User: What surface does this antibody Fv cover on its target, the DUF4926 domain-containing protein from Williamsia sp. Leaf354?

Target: MRDRIAEHDTVRLTAGIEKLGIPAGSLAVVLAIYTSPREGYEVEVVDDTGETLFQGVVGRGDLEIVKRSSPNG

Starting design: VH: QVQLQQSGAELVRPGTSVKVSCKASGYSVSSFVAEWIKQRPGQGLEWIGVIAMNRGKTNYNEKFRVKATLTADKSSSTAYMQLSSLTSDDSAVYFCARGTFDYWGQGTLVTVSA VL: DIVMTQAAPSVPVTPGESVSISCRSSKSLVLSNGYSQLFWFLQRPGQSPQVLIYRASDRYSGVPDRFSGSGSGTAFTLRISRVEAEDVGVYYCMQDSSKEVTFGSGTRLEIK

Predicted structure:
Amino acid sequence: MRDRIAEHDTVRLTAGIEKLGIPAGSLAVVLAIYTSPREGYEVEVVDDTGETLFQGVVGRGDLEIVKRSSPNG
Amino acid sequence: QVQLQQSGAELVRPGTSVKVSCKASGYSVSSFVAEWIKQRPGQGLEWIGVIAMNRGKTNYNEKFRVKATLTADKSSSTAYMQLSSLTSDDSAVYFCARGTFDYWGQGTLVTVSA
Amino acid sequence: DIVMTQAAPSVPVTPGESVSISCRSSKSLVLSNGYSQLFWFLQRPGQSPQVLIYRASDRYSGVPDRFSGSGSGTAFTLRISRVEAEDVGVYYCMQDSSKEVTFGSGTRLEIK
């Protein structure tokens, strides 16, 4: 029972995206959450200047919560 | 909703170049990452490479490093693939897809004919 | 450069029955987070490929539950239960765990 991710949460990737040189731990923002047939998270991965590097759907295990967009989310 | 629209079929001569486009709509121009995939008639899928639009970062399958050049126009949300020094082996359908492979363009048929 | 092998170029099936399609990789597809970065696609005649499974076992949104993926590391299986006519096409596995993306050679599902 991992903490639930909410839209607009700040998260980190738990693994890198090697084809794009994106390291594990990279920051992302949750844009949308899908629940069927399995949980899926559309995320926008950003660099240290806030510029988008990648957007797409990943699983819950791809993400670690960094900052919630609202308490008790 | 995400949509990838590719340019139309090309009939070209050997030794020339061709440029295929892939226009994304339904998501931010800054987040567009385009994958390019080749499929020769009756054959399987080959990954050509990837381009991240916002910085123009590319990574190629070694087989295609000389054949293909990936570029992007951030202002129009469009990725491009140029194929150079065309031969009959380059006759194929070329797909674009976004970086998670969940949305694909309709494919662009390139026919290289003497 | 990871080689993806689908040993069966085609598999025949009777509608309503189940079928399994195998895929092997020359190297482990396990990422630092423990997941295998393995996709399954269906390409129906005249169409673009469509994603069915990511992460070896996660169904993409809208994919019927009769499609299921299993396996990890280097050996993977797509199972299709209660096969329907619309399932006809070529099934590809794909790895996205390294600097280069590679596809298997494809397995054609045929109604017998």

Advisor: It covers the loop around target Lys19 and Leu20 and reaches toward Glu51, Gln55 and Gly61. Target Lys19 pairs with VH Glu35 and VL Asp96, while Leu20 rests against VH Val33 and Val50. Numbering is sequential along each chain. All structures and outcomes here are computed predictions, not measurements. Each trial is compared with the template, the best design so far.

User: The first trial combines VL Tyr60Lys and Val101Leu. The old residues graze target Pro37 and Lys19, respectively. What happens?

Advisor: Predicted binding is reduced. Leu101 packs against Lys19, but Lys60 finds no steady partner, and VH Arg55 loses its salt bridge to target Glu51. Either replacement could be responsible.

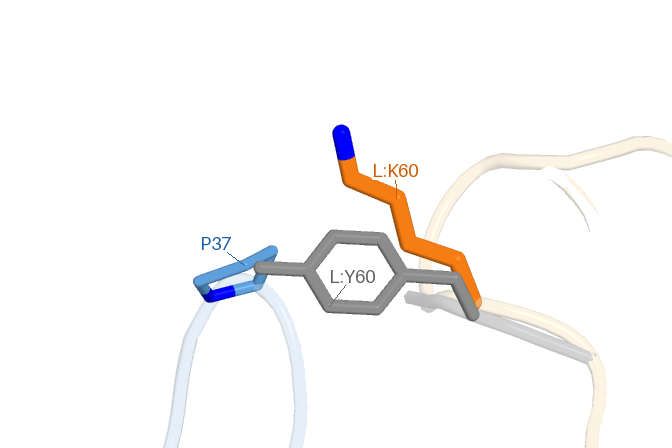
VL Tyr60Lys near target Pro37, with the old binder overlaid on the new pose, the old side chain gray, the new one orange and target residues blue. Throughout, dashed lines are the polar contacts of just the one model drawn; the discussion ignores those that don't recur across predictions.

User: What about VL Leu31Lys? The leucine lies against target Ala15.

Advisor: Predicted binding is essentially unchanged. Lysine keeps that contact and hydrogen-bonds to the target's Gly16 backbone, but VL Asn33 loses its bond to target Thr14, perhaps cancelling the gain.

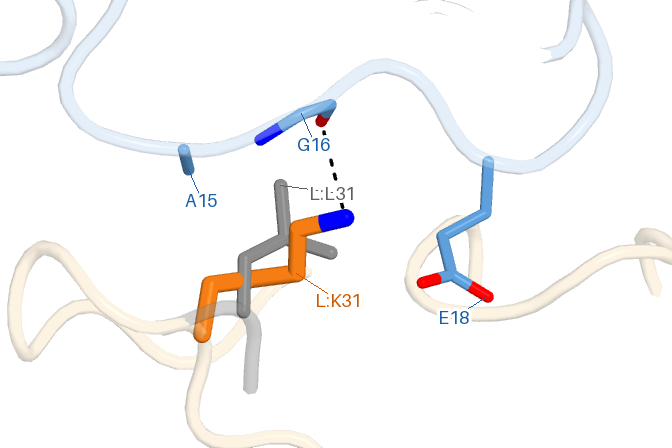
VL Leu31Lys beside target Ala15, Gly16 and Glu18.

User: And VH Ala52Met with VL Tyr54Lys? Ala52 brushes target Leu20, and Tyr54 has no steady contact.

Advisor: The pair is predicted to be harmless. Met52 reaches target Leu20 and Leu53, while Lys54 stays unengaged. VH Lys57 stops packing against Leu20, so one contact may simply displace another.

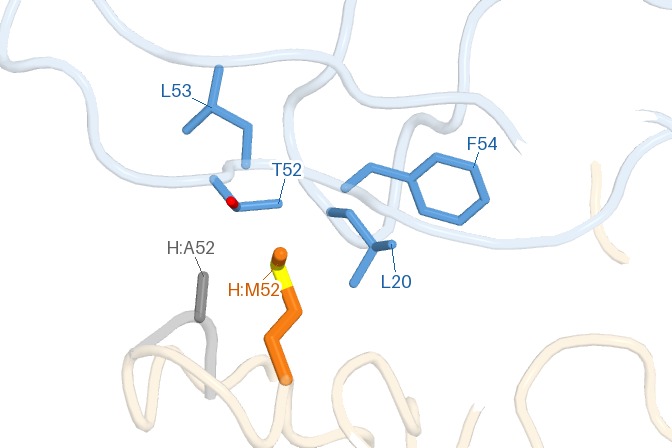
VH Ala52Met among target Leu20, Thr52, Leu53 and Phe54.

User: How do VH Ser30Gly and VL Tyr60Leu fare? Ser30 has no steady partner, and Tyr60 grazes target Pro37.

Advisor: Predicted binding is improved, and both enter the template. Gly30 makes no lasting contact, but Leu60 packs against Pro37, and VL Ser61 gains a backbone-to-backbone hydrogen bond with that proline. A compact hydrophobic side chain may let the loops approach, though the glycine could also contribute.

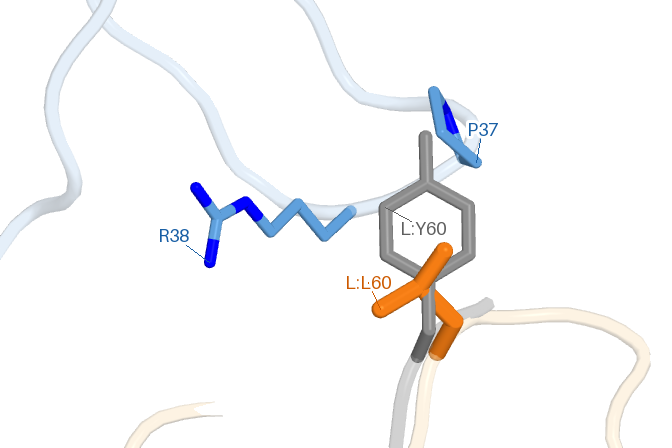
VL Tyr60Leu near target Pro37 and Arg38, with the old binder overlaid on the new pose.

User: VH Asp102 now sits against target Pro37. What does Asp102Arg do?

Advisor: It ranks worse. Arginine still touches Pro37, but VL Leu60 no longer does, and VH Thr100 leaves target Val57. Despite some gains elsewhere, a long positive side chain probably suits this spot poorly, with target Arg38 next door.

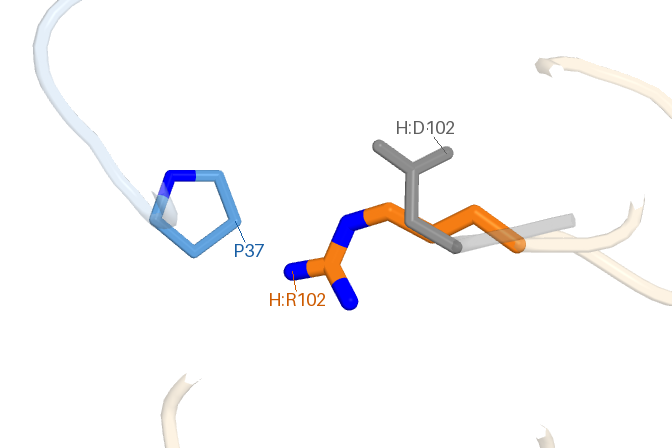
VH Asp102Arg beside target Pro37.

User: Consider VH Asn54Leu with VL Leu60Trp. The old residues contact target Thr52 and Pro37, respectively.

Advisor: That design is inferior by the score. Leu54 shifts to target Gln55 and Trp60 to Arg38, while VL Ser61 loses its backbone bond. The large ring may hold the loops apart, but its effect is not isolated.

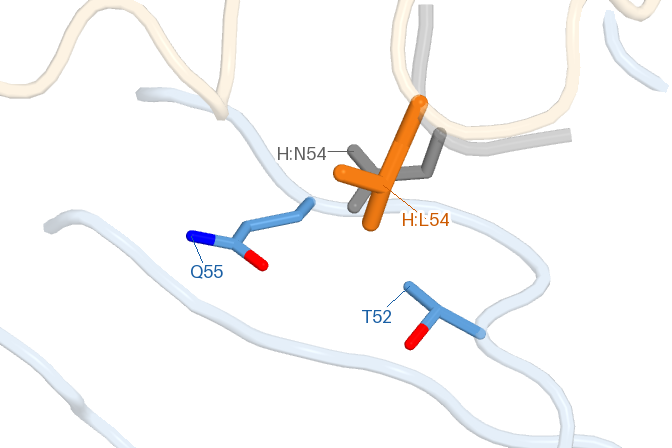
VH Asn54Leu near target Thr52 and Gln55.

User: What about VL Ser32Arg and Asp96Phe? Ser32 hydrogen-bonds to the backbone of target Thr14, and Asp96 forms a salt bridge with Lys19.

Advisor: Predicted binding is greatly reduced, and the complex is too uncertain to read contacts from. Depriving Lys19 of an acidic partner is a plausible cause, as is crowding by the arginine.

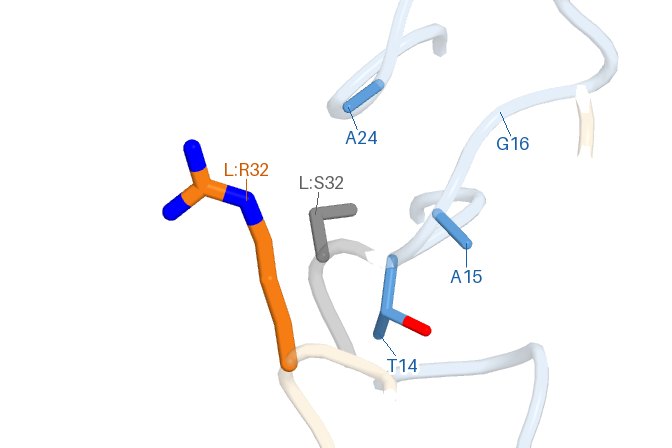
VL Ser32Arg with target Thr14, Ala15, Gly16 and Ala24.

User: And VL Ser61Ile with Val101Tyr? Ser61 packs against and bonds to target Pro37, while Val101 skims Lys19.

Advisor: This ranks far worse, with no reliable binding arrangement. Both replacements add bulk, which might obstruct the approach to Pro37 or Lys19, but there are no contacts to confirm this.

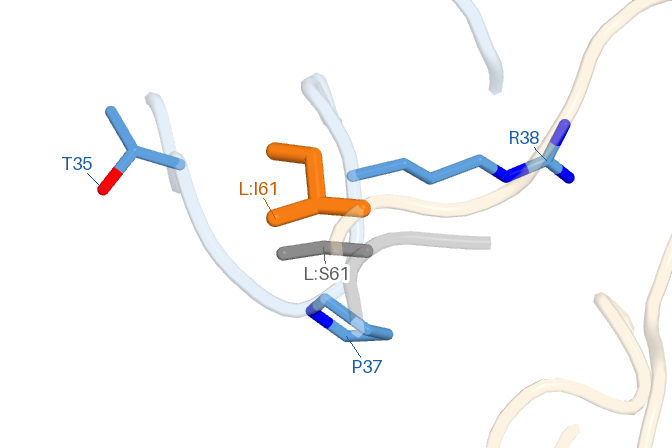
VL Ser61Ile with target Thr35, Pro37 and Arg38.

User: Take VH Phe32Tyr with VL Leu60Tyr. Phe32 has no steady contact, and Leu60 rests on target Pro37.

Advisor: The combination is predicted to be harmful. Tyr32 reaches target Gln55, but Tyr60 moves to Arg38, and the VL Ser61 backbone bond disappears. This echoes tryptophan, suggesting that leucine fits better than an aromatic ring, although position 60 never changes alone.

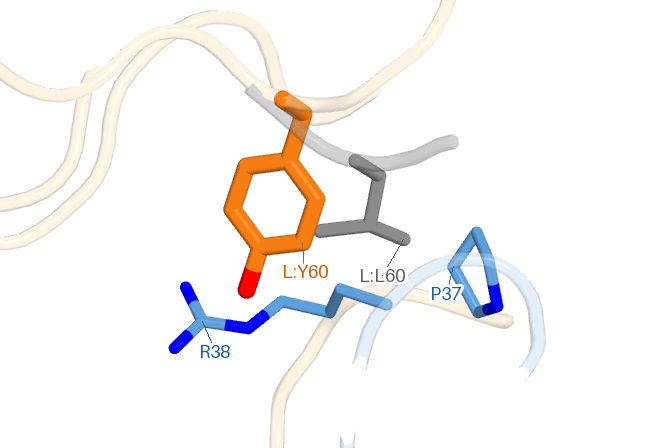
VL Leu60Tyr beside target Pro37 and Arg38.

User: What if VL Leu31Lys comes with VL Gln37Glu? Leu31 touches target Ala15, and Gln37 has no regular partner.

Advisor: The result is superior by the score, so the template takes both. Lys31 keeps the Ala15 contact. Glu37 lies near target Asp62, and VL Arg55 near target Arg38; both are like-charge pairings, so the contacts do not explain the gain. Lys31 alone was neutral on an earlier template, which points tentatively to Glu37 or the combination.

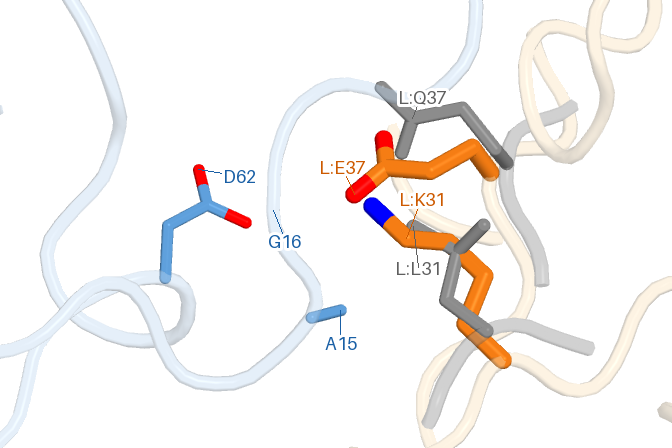
VL Leu31Lys and Gln37Glu with target Ala15, Gly16 and Asp62.

User: VH Ser31 now touches and hydrogen-bonds to target Glu42. How does Ser31Lys do?

Advisor: Predicted binding is reduced. The lysine lies against target Gln55 instead of pairing with Glu42. It may be too long to use the partner that serine reaches.

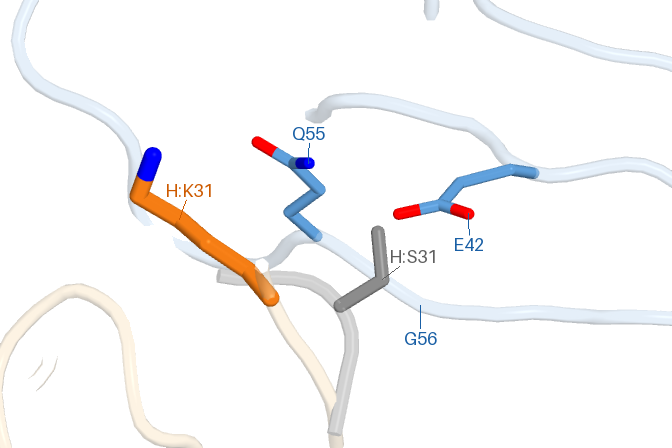
VH Ser31Lys near target Glu42, Gln55 and Gly56.

User: What about VH Gly99Tyr with VL Ser97Arg? The old residues only brush target Lys19 and Glu18, respectively.

Advisor: They rank worse. Tyr99 packs against target Phe54, Gly56 and Val57 and bonds to the Val57 and Val58 backbone, while Arg97 forms a salt bridge with Glu18. However, VH Ala52 loses target Leu20, and VL Asn33 loses its bond to Thr14. The added bulk may disturb the existing fit.

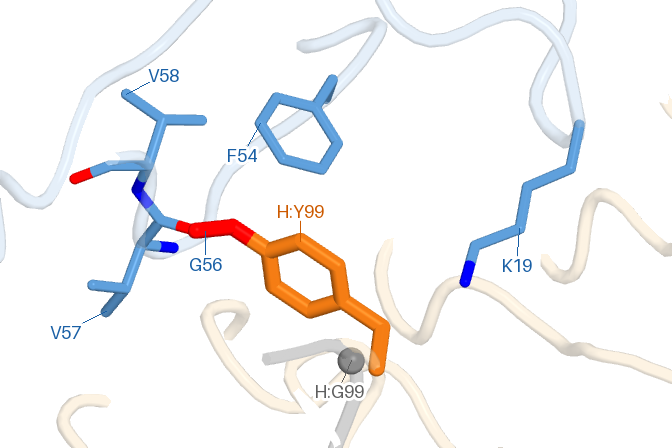
VH Gly99Tyr among target Lys19, Phe54, Gly56, Val57 and Val58.

User: And VL Ser32Ala with Lys99Arg? Ser32 now lightly touches target Thr14, Ala15 and Ala24, and Lys99 lies against Glu18.

Advisor: Predicted binding is about the same. Ala32 packs against Ala15, Arg99 stays on Glu18, and VL Asn33 trades target Thr14 for Asp62. Both replacements are conservative, which probably explains the tolerance.

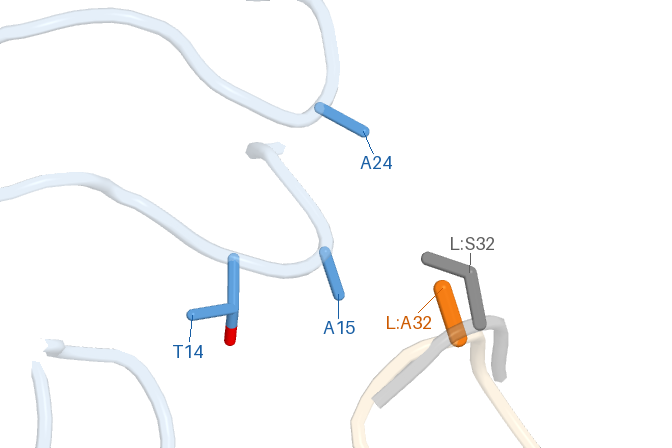
VL Ser32Ala beside target Thr14, Ala15 and Ala24.

User: VL Ser98 skirts target Glu18 and Lys19. What comes of Ser98Phe?

Advisor: It is predicted to be harmless. The ring stays just as peripheral, apparently finding no surface to cover. Elsewhere, VH Arg55 gains a salt bridge to target Glu51, while VL Asn33 loses Thr14.

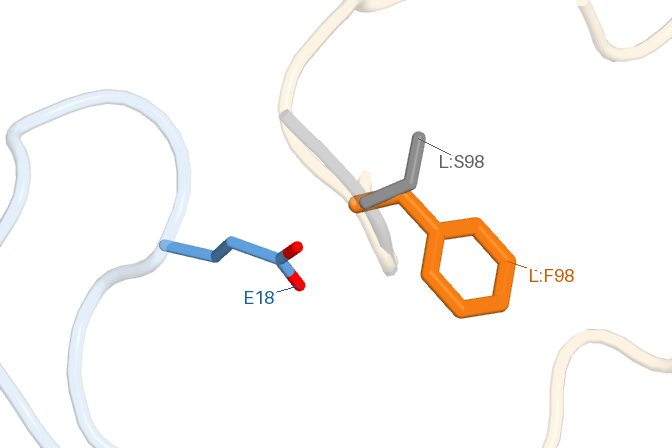
VL Ser98Phe near target Glu18.

User: How about VH Val29Ile with VL Tyr35Met? Val29 has no steady contact, and Tyr35 covers target Gly61.

Advisor: The ranking hardly moves. Ile29 remains unengaged and Met35 covers Gly61, suggesting that this contact does not require a ring.

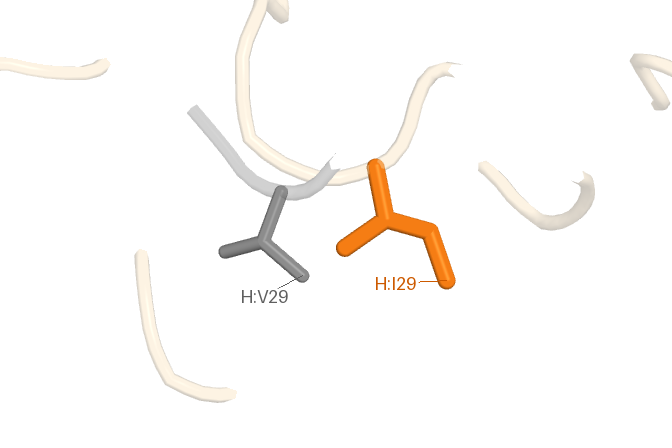
VH Val29Ile, with no target residue close enough to draw.

User: VH Thr100 rests against target Val57. What does Thr100Asp do?

Advisor: It improves predicted binding and joins the template. The Asp100 backbone hydrogen-bonds to target Arg38, and the VH Gly99 backbone to Lys19. VH Glu35 also gains packing against Lys19, and VH Val33 against target Leu20, though VH Ser31 stops packing against Glu42. The loop seems to settle differently, perhaps helped by a negative charge near two basic target residues.

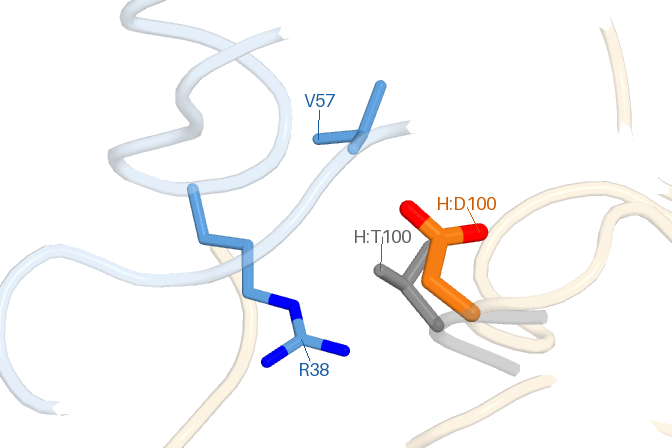
VH Thr100Asp with target Arg38 and Val57.

User: Which design is best overall?

Advisor: That last one, which ranks far better than the start and has a confidently predicted interface. It carries VH Ser30Gly and Thr100Asp with VL Leu31Lys, Gln37Glu and Tyr60Leu.

Final design: VH: QVQLQQSGAELVRPGTSVKVSCKASGYSVGSFVAEWIKQRPGQGLEWIGVIAMNRGKTNYNEKFRVKATLTADKSSSTAYMQLSSLTSDDSAVYFCARGDFDYWGQGTLVTVSA VL: DIVMTQAAPSVPVTPGESVSISCRSSKSLVKSNGYSELFWFLQRPGQSPQVLIYRASDRLSGVPDRFSGSGSGTAFTLRISRVEAEDVGVYYCMQDSSKEVTFGSGTRLEIK

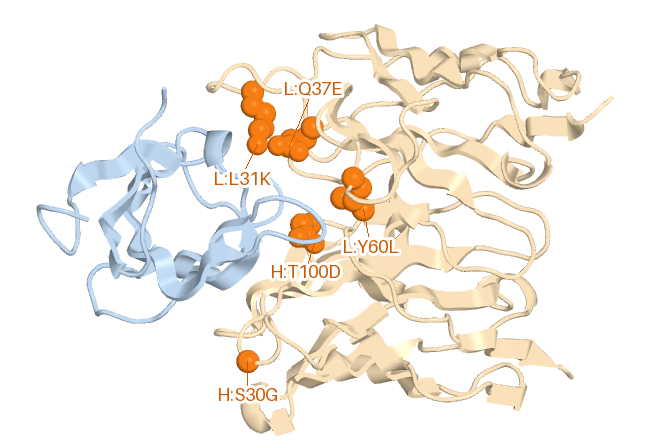
The whole final complex, with the target pale blue, the binder pale orange and side chains that differ from the start as orange spheres.

User: So what does this target want from a binder?

Advisor: The predictions favor acidic partners for target Lys19, at VH Glu35 and VL Asp96, and small hydrophobic residues around target Leu20, at VH Val33, Val50 and Ala52. At the edges, VH Arg55 pairs with target Asp47 and Glu51, and VL Asn33 hydrogen-bonds to target Thr14 and Asp62, though several of these positions are never varied.

Around target Pro37 and Arg38, the predictions favor compact VL Leu60 and Ser61, with aspartate at VH 100 and 102; Asp102 forms a salt bridge with Arg38 in the final model. They also favor VL Lys31 with Glu37, for unclear reasons.

They disfavor lysine at VH 31 and arginine at VH 102. With less certainty, since these replacements come in pairs, they disfavor losing VL Asp96, placing an aromatic ring or lysine at VL 60, and adding bulk at VL 61 or VH 99.